Engineer: A binder for bacterial E2 family protein E faces a site where greasy side chains lie among polar groups and exposed backbone. It has to cover the former without stranding the latter away from water or a partner.

The target sequence is: MEYLNAKAPGHQVTTEGGVICVLVPSYPLPKGFDREDCDLLVRLAPGYPDVPPDMWWFDPPVRRIDGVVIPATESREGHLGRQWQRWSRHFTAGQWRSGIDSLQSYFALIRNELLKAAPGAS

The starting 66-residue minibinder is: SLDPEEALRRAASRDMERFLRDGIKRPDRETAEILINVFRNLAAEAGLEREVREFMREVRRLLRHQ

Here is the predicted structure of the unmutated complex.
Amino acid sequence: MEYLNAKAPGHQVTTEGGVICVLVPSYPLPKGFDREDCDLLVRLAPGYPDVPPDMWWFDPPVRRIDGVVIPATESREGHLGRQWQRWSRHFTAGQWRSGIDSLQSYFALIRNELLKAAPGAS
Amino acid sequence: SLDPEEALRRAASRDMERFLRDGIKRPDRETAEILINVFRNLAAEAGLEREVREFMREVRRLLRHQ
């Protein structure tokens, strides 16, 4: 309960350019990356949750410890006065179900994508 | 949504409700704690102060039994 009791400094929801920015500082990474944690940014478009999020951002950049390039992470973008590594994933038709899926679903997707990107993943 | 503020309030309230029903029971405790902070901060941004207090009270109750 340390995380809850300390009120994680820097966990923030702010608005930038009409987009809701959800910042998760020191988001824990699975094994196989060059860091133990990283700041995570998720951005919610005005139509959320009817409009799915389809990207997320890390600062500093997340890299595999074995040096193999992670697909669709080459872009860098400025948000909230910082530079971020962008991870891009797009839902195929039917994967995001309006009225059912939520940030909970999306954070689970992010975690699964990290696990898939790690060395030795199937 | 025709009104962004109402859309945010609806989404924030829904996220907290769903988390209490389903999400907090997941075995990944670390992810659950992250989501608790995300949802209370999202709801606070939406102005749902009473609902945030109720959410946190229920979160603490449920986590005490784990």
């Amino acid at each position: 309960m340390e995380y809850l009791n300390a009120k994680a400094p820097g966990h923030q929801v702010t608005t930038e350019g009409g987009v809701i920015c959800v910042l998760v500082p020191s988001y824990p990474l699975p094994k196989g990356f060059d860091r133990e944690d990283c700041d995570l940014l998720v951005r919610l478009a005005p139509g959320y949750p009817d409009v799915p999020p389809d990207m997320w951002w890390f600062d500093p950049p997340v890299r595999r410890i074995d040096g193999v390039v992670i697909p669709a992470t080459e872009s860098r973008e400025g948000h909230l006065g910082r530079q971020w590594q962008r991870w891009s994933r797009h839902f195929t038709a039917g994967q995001w179900r309006s009225g059912i899926d939520s940030l909970q679903s999306y954070f689970a997707l992010i975690r699964n994508e990290l696990l898939k990107a790690a060395p030795g993943a199937s | 949504s025709l009104d962004p503020e109402e859309a945010l309030r609806r989404a924030a309230s829904r996220d907290m409700e769903r988390f209490l029903r389903d999400g907090i029971k997941r075995p990944d405790r670390e992810t659950a704690e992250i989501l608790i902070n995300v949802f209370r901060n999202l709801a606070a941004e939406a102005g749902l102060e009473r609902e945030v207090r109720e959410f946190m009270r229920e979160v603490r109750r449920l986590l005490r039994h784990q």

Analyst: Every structure and binding outcome here is computed, and none is measured.

Engineer: The first mutant changes the binder's asparagine 37 to valine and valine 59 to phenylalanine. Asn37, in helix 2, rests on target His11; Val59, in helix 3, grazes target Leu4. How does it compare with the start?

Analyst: It is predicted to underperform, so the start remains the incumbent. Val37 meets target Tyr3, Leu4 and His11, while Phe59 finds no steady partner. These contacts don't explain the decline.

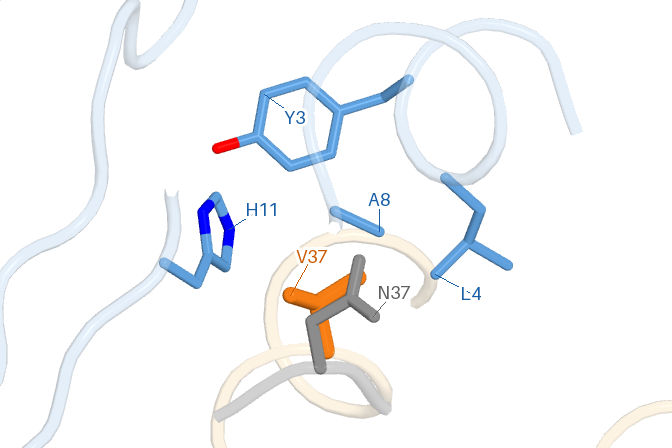
Asparagine 37 to valine, with the old side chain gray, the new orange, and target Tyr3, Leu4, Ala8 and His11 blue. Throughout, dashed lines are the polar contacts of just the one model drawn; the discussion ignores those that don't recur across predictions.

Engineer: Take alanine 7 to arginine with phenylalanine 39 to tyrosine. Ala7, in helix 1, has no steady contact; Phe39, in helix 2, lies against target Leu103 and Gln104. Does binding improve?

Analyst: Yes, predicted binding improves greatly, and both swaps carry forward. Arg7 lies along target Gly47, Tyr48 and Pro49 and forms a salt bridge with that loop's Asp50. Tyr39 hydrogen-bonds to target Ser102 and the Gln104 backbone. Both plausibly satisfy polar groups, though this mutant cannot divide the credit.

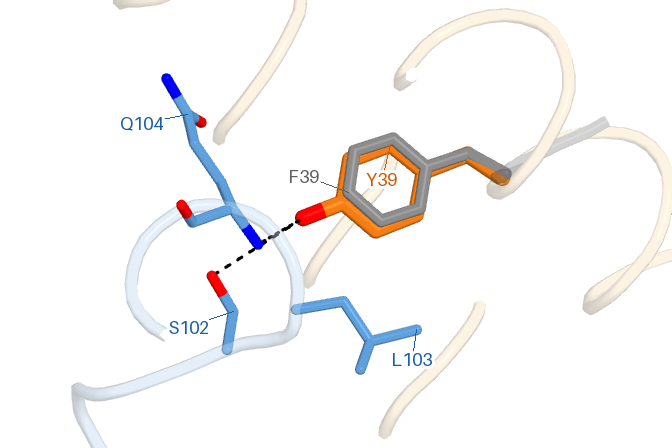
Phenylalanine 39 to tyrosine, beside target Ser102, Leu103 and Gln104.

Engineer: In helix 1, Arg18 touches target Ile100 and hydrogen-bonds to the target backbone at Gly99 and Ile100. Does arginine 18 to valine strengthen or weaken the complex?

Analyst: It weakens the modelled complex sharply. Val18 only brushes target Ser102, presumably because a short hydrocarbon can neither reach that backbone nor donate hydrogen bonds.

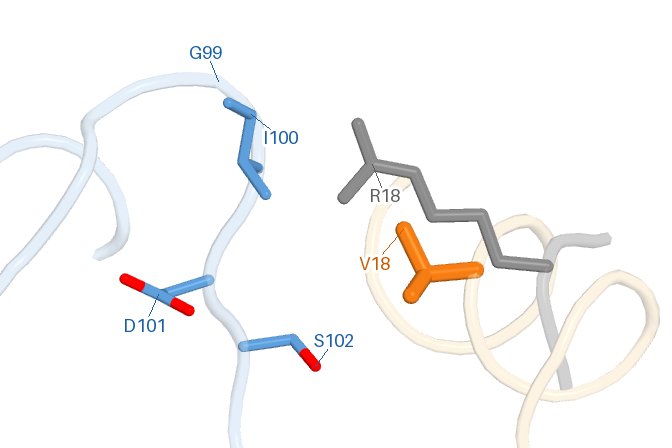
Arginine 18 to valine, beside target Gly99 through Ser102.

Engineer: Glu45, in helix 2, touches target Val13 and hydrogen-bonds to target Thr15. True or false: glutamate 45 to phenylalanine leaves binding about equal?

Analyst: False; the mutant is predicted to bind better and becomes the incumbent. Phe45 covers target Val13, Thr14 and Ile20. A ring on this largely nonpolar strand surface seems worth more than the lost hydrogen bond.

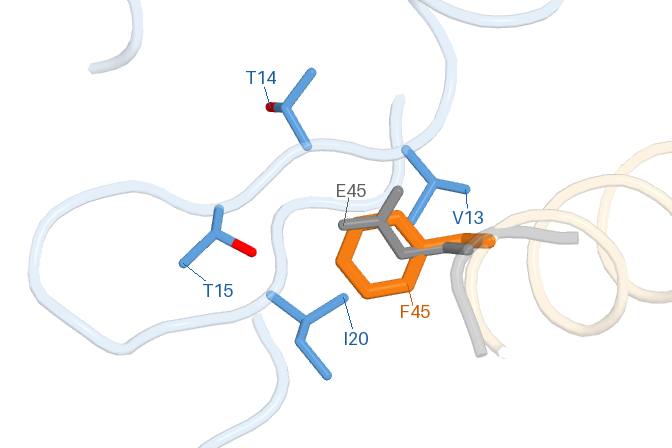
Glutamate 45 to phenylalanine, beside target Val13, Thr14, Thr15 and Ile20.

Engineer: Evaluate arginine 7 to phenylalanine with asparagine 37 to valine. Arg7 holds the target's Asp50 loop, while Asn37 now skims target Tyr3, Leu4 and Gln12.

Analyst: The pair is expected to fall far below the incumbent. Val37 nestles against target Tyr3, Leu4, Ala8 and His11, but Phe7 only grazes target Tyr48 and Asp50. Losing the salt bridge and loop packing probably contributes.

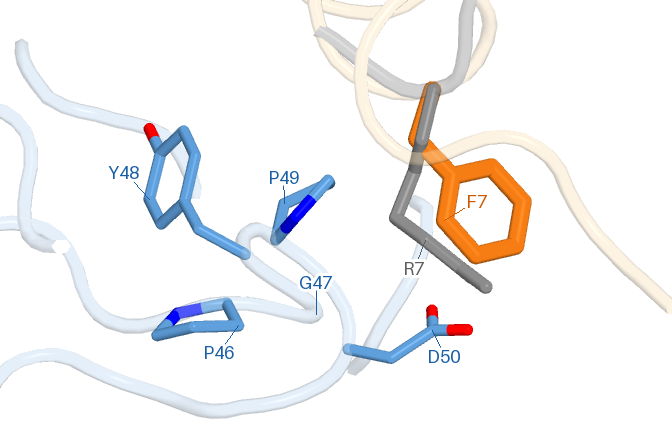
Arginine 7 to phenylalanine, beside target Pro46 through Asp50.

Engineer: Phe19, in helix 1, leans on target Gln104, and Leu42, in helix 2, on target Leu44. Does phenylalanine 19 to tyrosine with leucine 42 to asparagine improve binding?

Analyst: No, predicted binding declines steeply, and no reliable pose emerges. An amide may be unwelcome on a greasy strand, but either swap could be responsible.

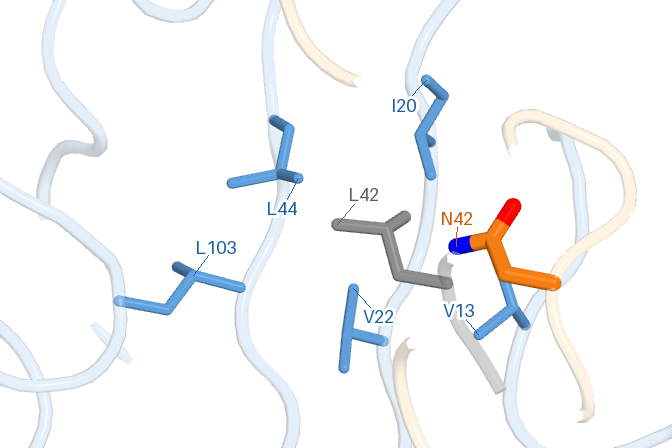
Leucine 42 to asparagine, overlaid on the earlier pose near target Val13, Ile20, Val22, Leu44 and Leu103.

Engineer: Tyr39 bonds to target Ser102 and the Gln104 backbone. Does reverting tyrosine 39 to phenylalanine strengthen or weaken the complex?

Analyst: It weakens the predicted complex. Phe39 still touches target Gln104, but both hydrogen bonds vanish, as do the contacts of binder Phe19 and Gly23 with that glutamine. Only a hydroxyl is removed, so its bonds likely help seat this region.

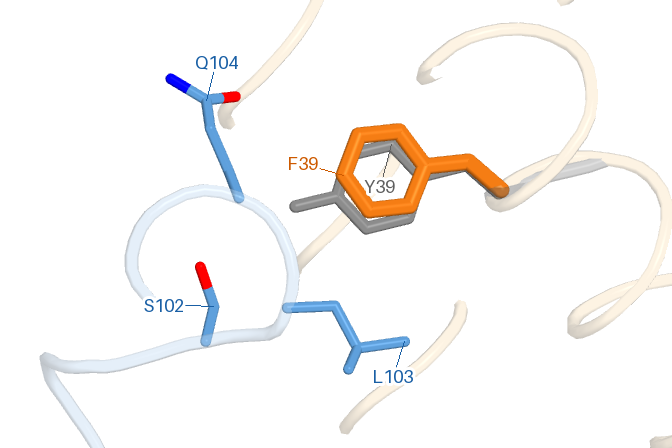
Tyrosine 39 to phenylalanine, beside target Ser102, Leu103 and Gln104.

Engineer: Asn41, in helix 2, touches and hydrogen-bonds to target Gln12. True or false: asparagine 41 to threonine binds about as well?

Analyst: False; computed binding is far worse, with no trustworthy placement. Threonine is polar too, but its shorter, branched side chain probably cannot reproduce the amide's bond.

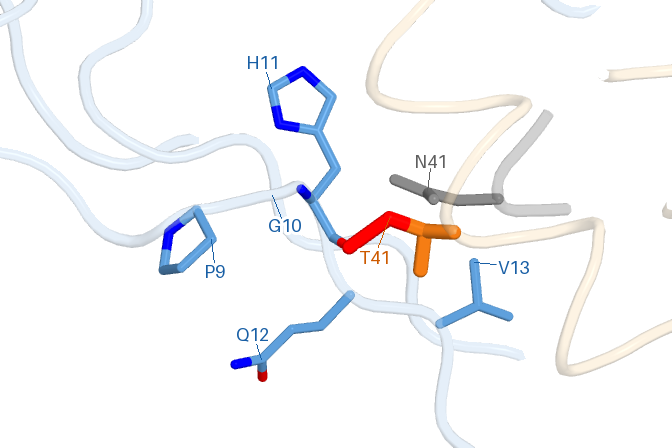
Asparagine 41 to threonine, beside target Pro9 through Val13.

Engineer: How does leucine 42 to alanine fare, where the leucine meets target Leu44?

Analyst: It is predicted to underperform badly, and its pose is uncertain. This lone swap suggests that the position needs nonpolar bulk to reach the target's strand.

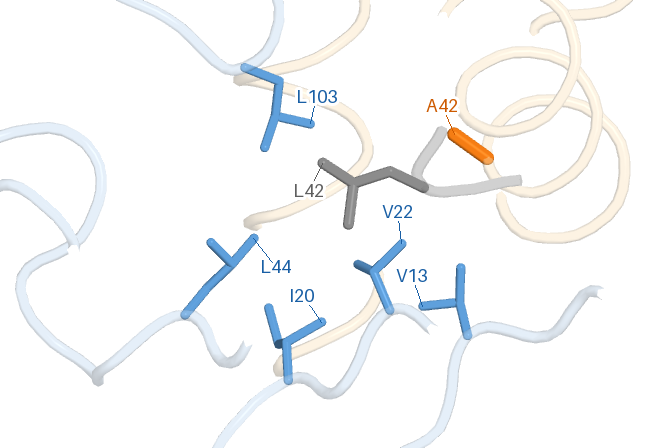
Leucine 42 to alanine, near target Val13, Ile20, Val22, Leu44 and Leu103.

Engineer: Consider leucine 35 to valine with tyrosine 39 to isoleucine. Leu35, in helix 2, sits against target Gln104 and Phe107; Tyr39 bonds to target Ser102 and Gln104. Is binding better?

Analyst: No, modelled binding declines. Val35 keeps both partners, whereas Ile39 has no lasting contact. That points toward the missing tyrosine, without clearing the valine.

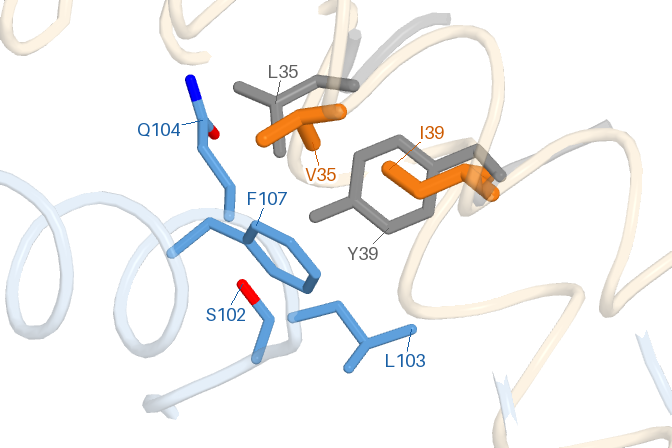
Leucine 35 to valine and tyrosine 39 to isoleucine, beside target Ser102, Leu103, Gln104 and Phe107.

Engineer: Asn37 only skims target Tyr3, Leu4 and Gln12. Does asparagine 37 to glutamate tighten or loosen the complex?

Analyst: It is predicted to loosen it greatly. Glu37 just brushes target Pro9, and binder Leu35 loses target Phe107. A charge may be costly here, though the contacts leave the size of the drop unexplained.

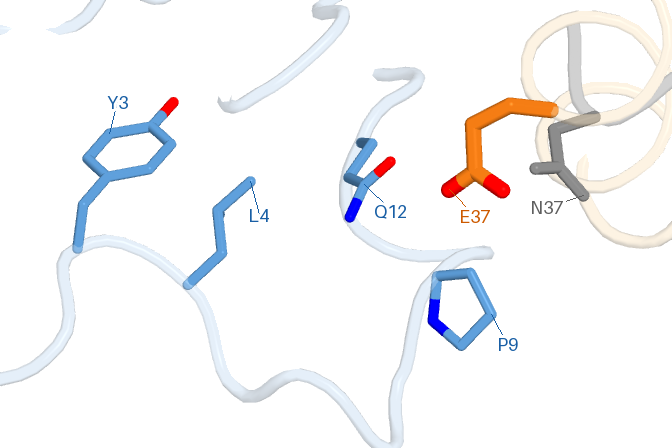
Asparagine 37 to glutamate, near target Tyr3, Leu4, Pro9 and Gln12.

Engineer: In helix 1, Asp15 grazes target Tyr48 and Ser102, and Phe19 rests on target Gln104. True or false: aspartate 15 to lysine with phenylalanine 19 to methionine matches the incumbent?

Analyst: False; expected binding is much worse, and the binder cannot be placed reliably. The charge reversal, the lost ring or both could be the cause.

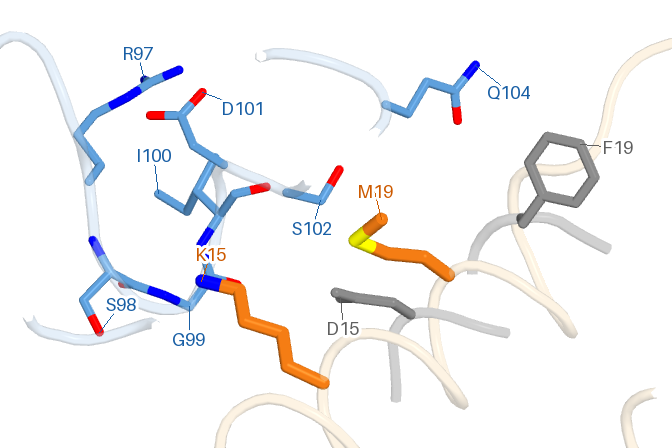
Aspartate 15 to lysine and phenylalanine 19 to methionine, overlaid on the earlier pose near target Arg97 through Ser102 and Gln104.

Engineer: Assess arginine 18 to glycine with asparagine 41 to glycine. Arg18 bonds to the target backbone at Gly99 and Ile100, and Asn41 to target Gln12.

Analyst: The prediction puts it below the incumbent. Gly18 has no stable contact, and Gly41 scarcely reaches target Val13. Lost hydrogen bonds are the likely cost, though why it is milder than with valine 18 or threonine 41 alone is unclear.

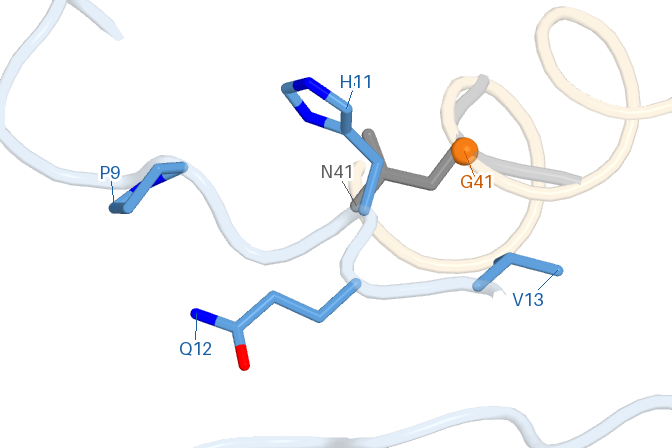
Asparagine 41 to glycine, near target Pro9, His11, Gln12 and Val13.

Engineer: Phe19 rests on target Gln104. Does phenylalanine 19 to tyrosine by itself improve binding?

Analyst: No, predicted binding drops sharply. Tyr19 still meets target Gln104, but the pose shifts, and binder Arg7 loses target Tyr48 and Pro49. The added hydroxyl, helpful at position 39, apparently fits poorly here.

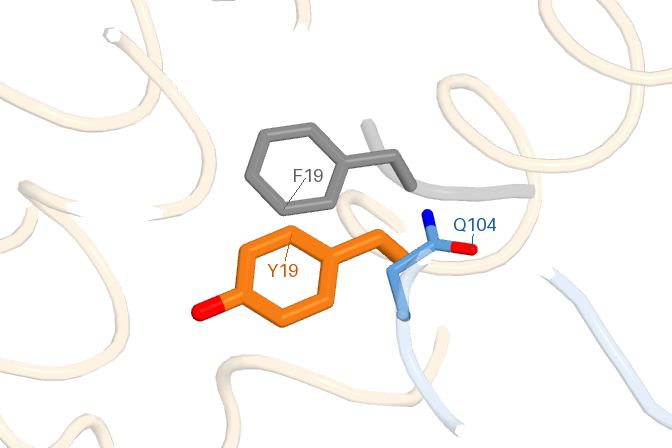
Phenylalanine 19 to tyrosine, beside target Gln104.

Engineer: Arg7 holds the target's Asp50 loop, and Arg14, also in helix 1, touches target Gly99. Does arginine 7 to isoleucine with arginine 14 to tyrosine strengthen or weaken the complex?

Analyst: It weakens the computed complex severely. Ile7 meets target Ile20 and Pro46. Tyr14 contacts target Pro49, Gly99, Asp101 and Ser102, and bonds to the target backbone at Ile100 and Asp101. These gains may not repay losing the salt bridge and Tyr39's bond to target Ser102.

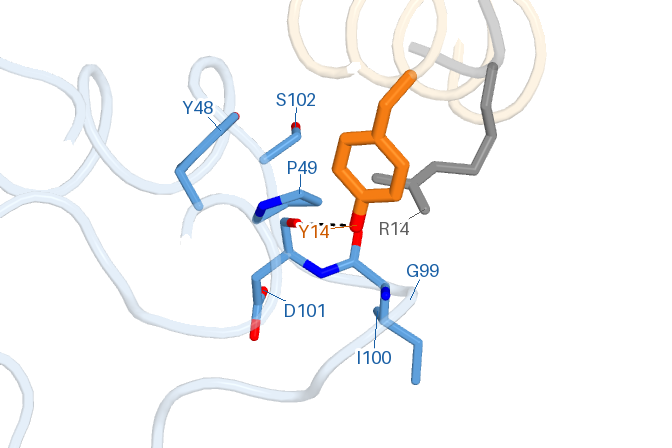
Arginine 14 to tyrosine, beside target Tyr48, Pro49 and Gly99 through Ser102.

Engineer: Arg7 spans target Gly47 through Asp50. True or false: arginine 7 to methionine alone binds about equally?

Analyst: False; it is predicted to bind far worse. Met7 holds nothing steadily, the binder shifts, and its Arg18 loses both bonds to the target backbone. A long side chain without the positive charge seems insufficient.

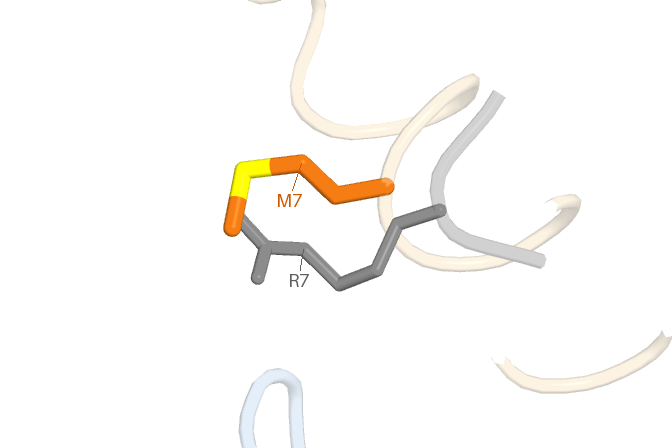
Arginine 7 to methionine, with the old binder laid onto the new pose.

Engineer: Evaluate proline 27 to glutamate with isoleucine 36 to alanine. Pro27, in a loop, grazes target Gln104; Ile36, in helix 2, currently has no steady contact.

Analyst: The mutant is predicted to outperform the incumbent and replaces it. Glu27 hydrogen-bonds to target Gln104, while binder Ala36 and Met56 settle against target Leu4. The new bond could help, as could a closer fit around the smaller alanine; neither is isolated.

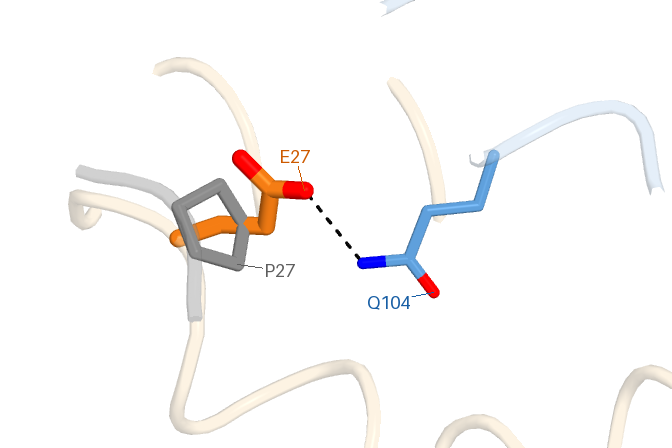
Proline 27 to glutamate, beside target Gln104.

Engineer: Phe45 covers target Val13, Thr14 and Ile20. Does phenylalanine 45 to tyrosine improve binding?

Analyst: No, predicted binding is on a par, so Phe45 stays. Tyr45 keeps that packing and adds a hydrogen bond to target Thr15. The ring probably does the work, with the bond merely replacing one to water.

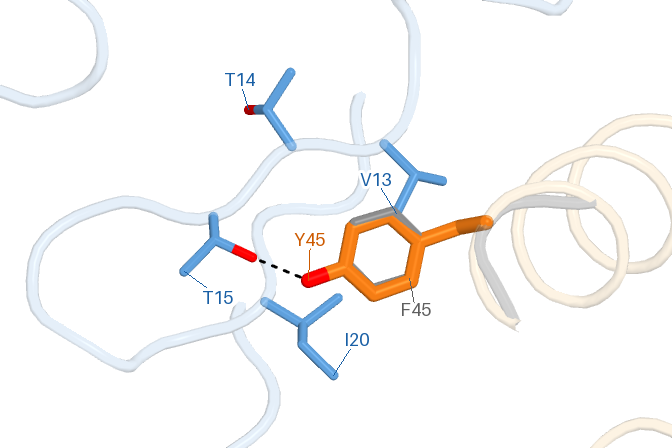
Phenylalanine 45 to tyrosine, beside target Val13, Thr14, Thr15 and Ile20.

Engineer: In helix 2, Val38 touches target Phe107, and Tyr39 bonds to target Ser102 and Gln104. Does valine 38 to tryptophan with tyrosine 39 to histidine strengthen or weaken the complex?

Analyst: It greatly weakens the predicted complex, leaving no dependable pose. Tryptophan may crowd the interface, and histidine may fall short of tyrosine's partners.

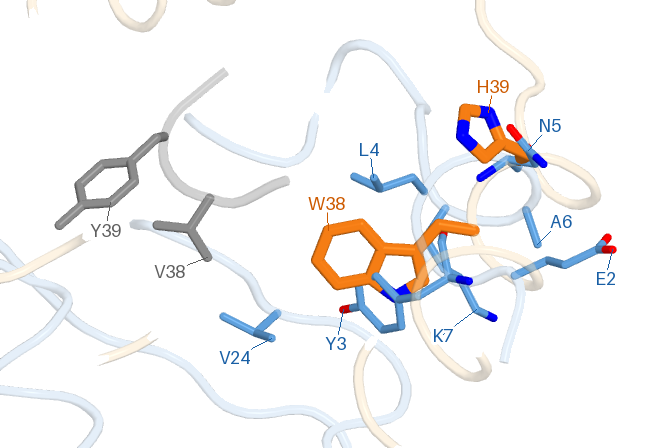
Valine 38 to tryptophan and tyrosine 39 to histidine, overlaid on the earlier pose near target Glu2 through Lys7 and Val24.

Engineer: Which design is best overall?

Analyst: The one carrying Arg7, Glu27, Ala36, Tyr39 and Phe45. It is predicted to bind far better than the start, with a confidently modelled interface.

Its sequence is: SLDPEERLRRAASRDMERFLRDGIKREDRETAEILANVYRNLAAFAGLEREVREFMREVRRLLRHQ

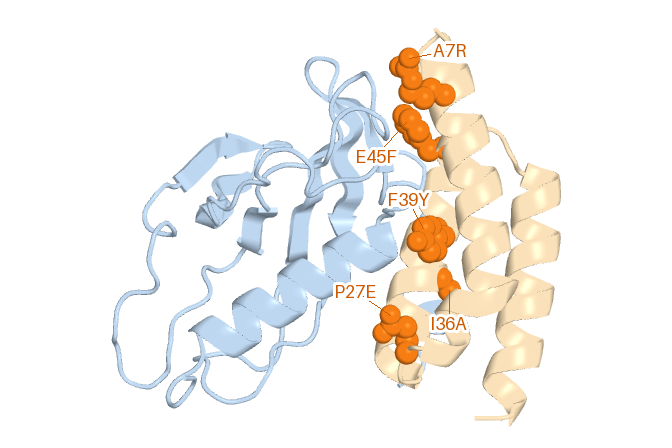
The whole final complex, target pale blue and binder pale orange, with side chains that differ from the start as orange spheres.

Engineer: What does this target want from a binder?

Analyst: The predictions favor nonpolar packing flanked by specific polar contacts. On helix 1, that means Arg7 for target Asp50, Arg18 for the target backbone near Gly99, and Phe19 against target Gln104. On helix 2, they favor Tyr39 bonding to target Ser102 and Gln104, Asn41 for target Gln12, Leu42 against target Leu44, and an aromatic ring at 45 over target Val13 and Ile20. Binder Leu35 and Val38 cover target Phe107, and the binder's Glu27 and Ala36 are favored as a pair.

They argue against uncharged replacements for Arg7 or Arg18, a hydroxyl on Phe19, glutamate at 37, and shorter side chains at 39, 41 or 42.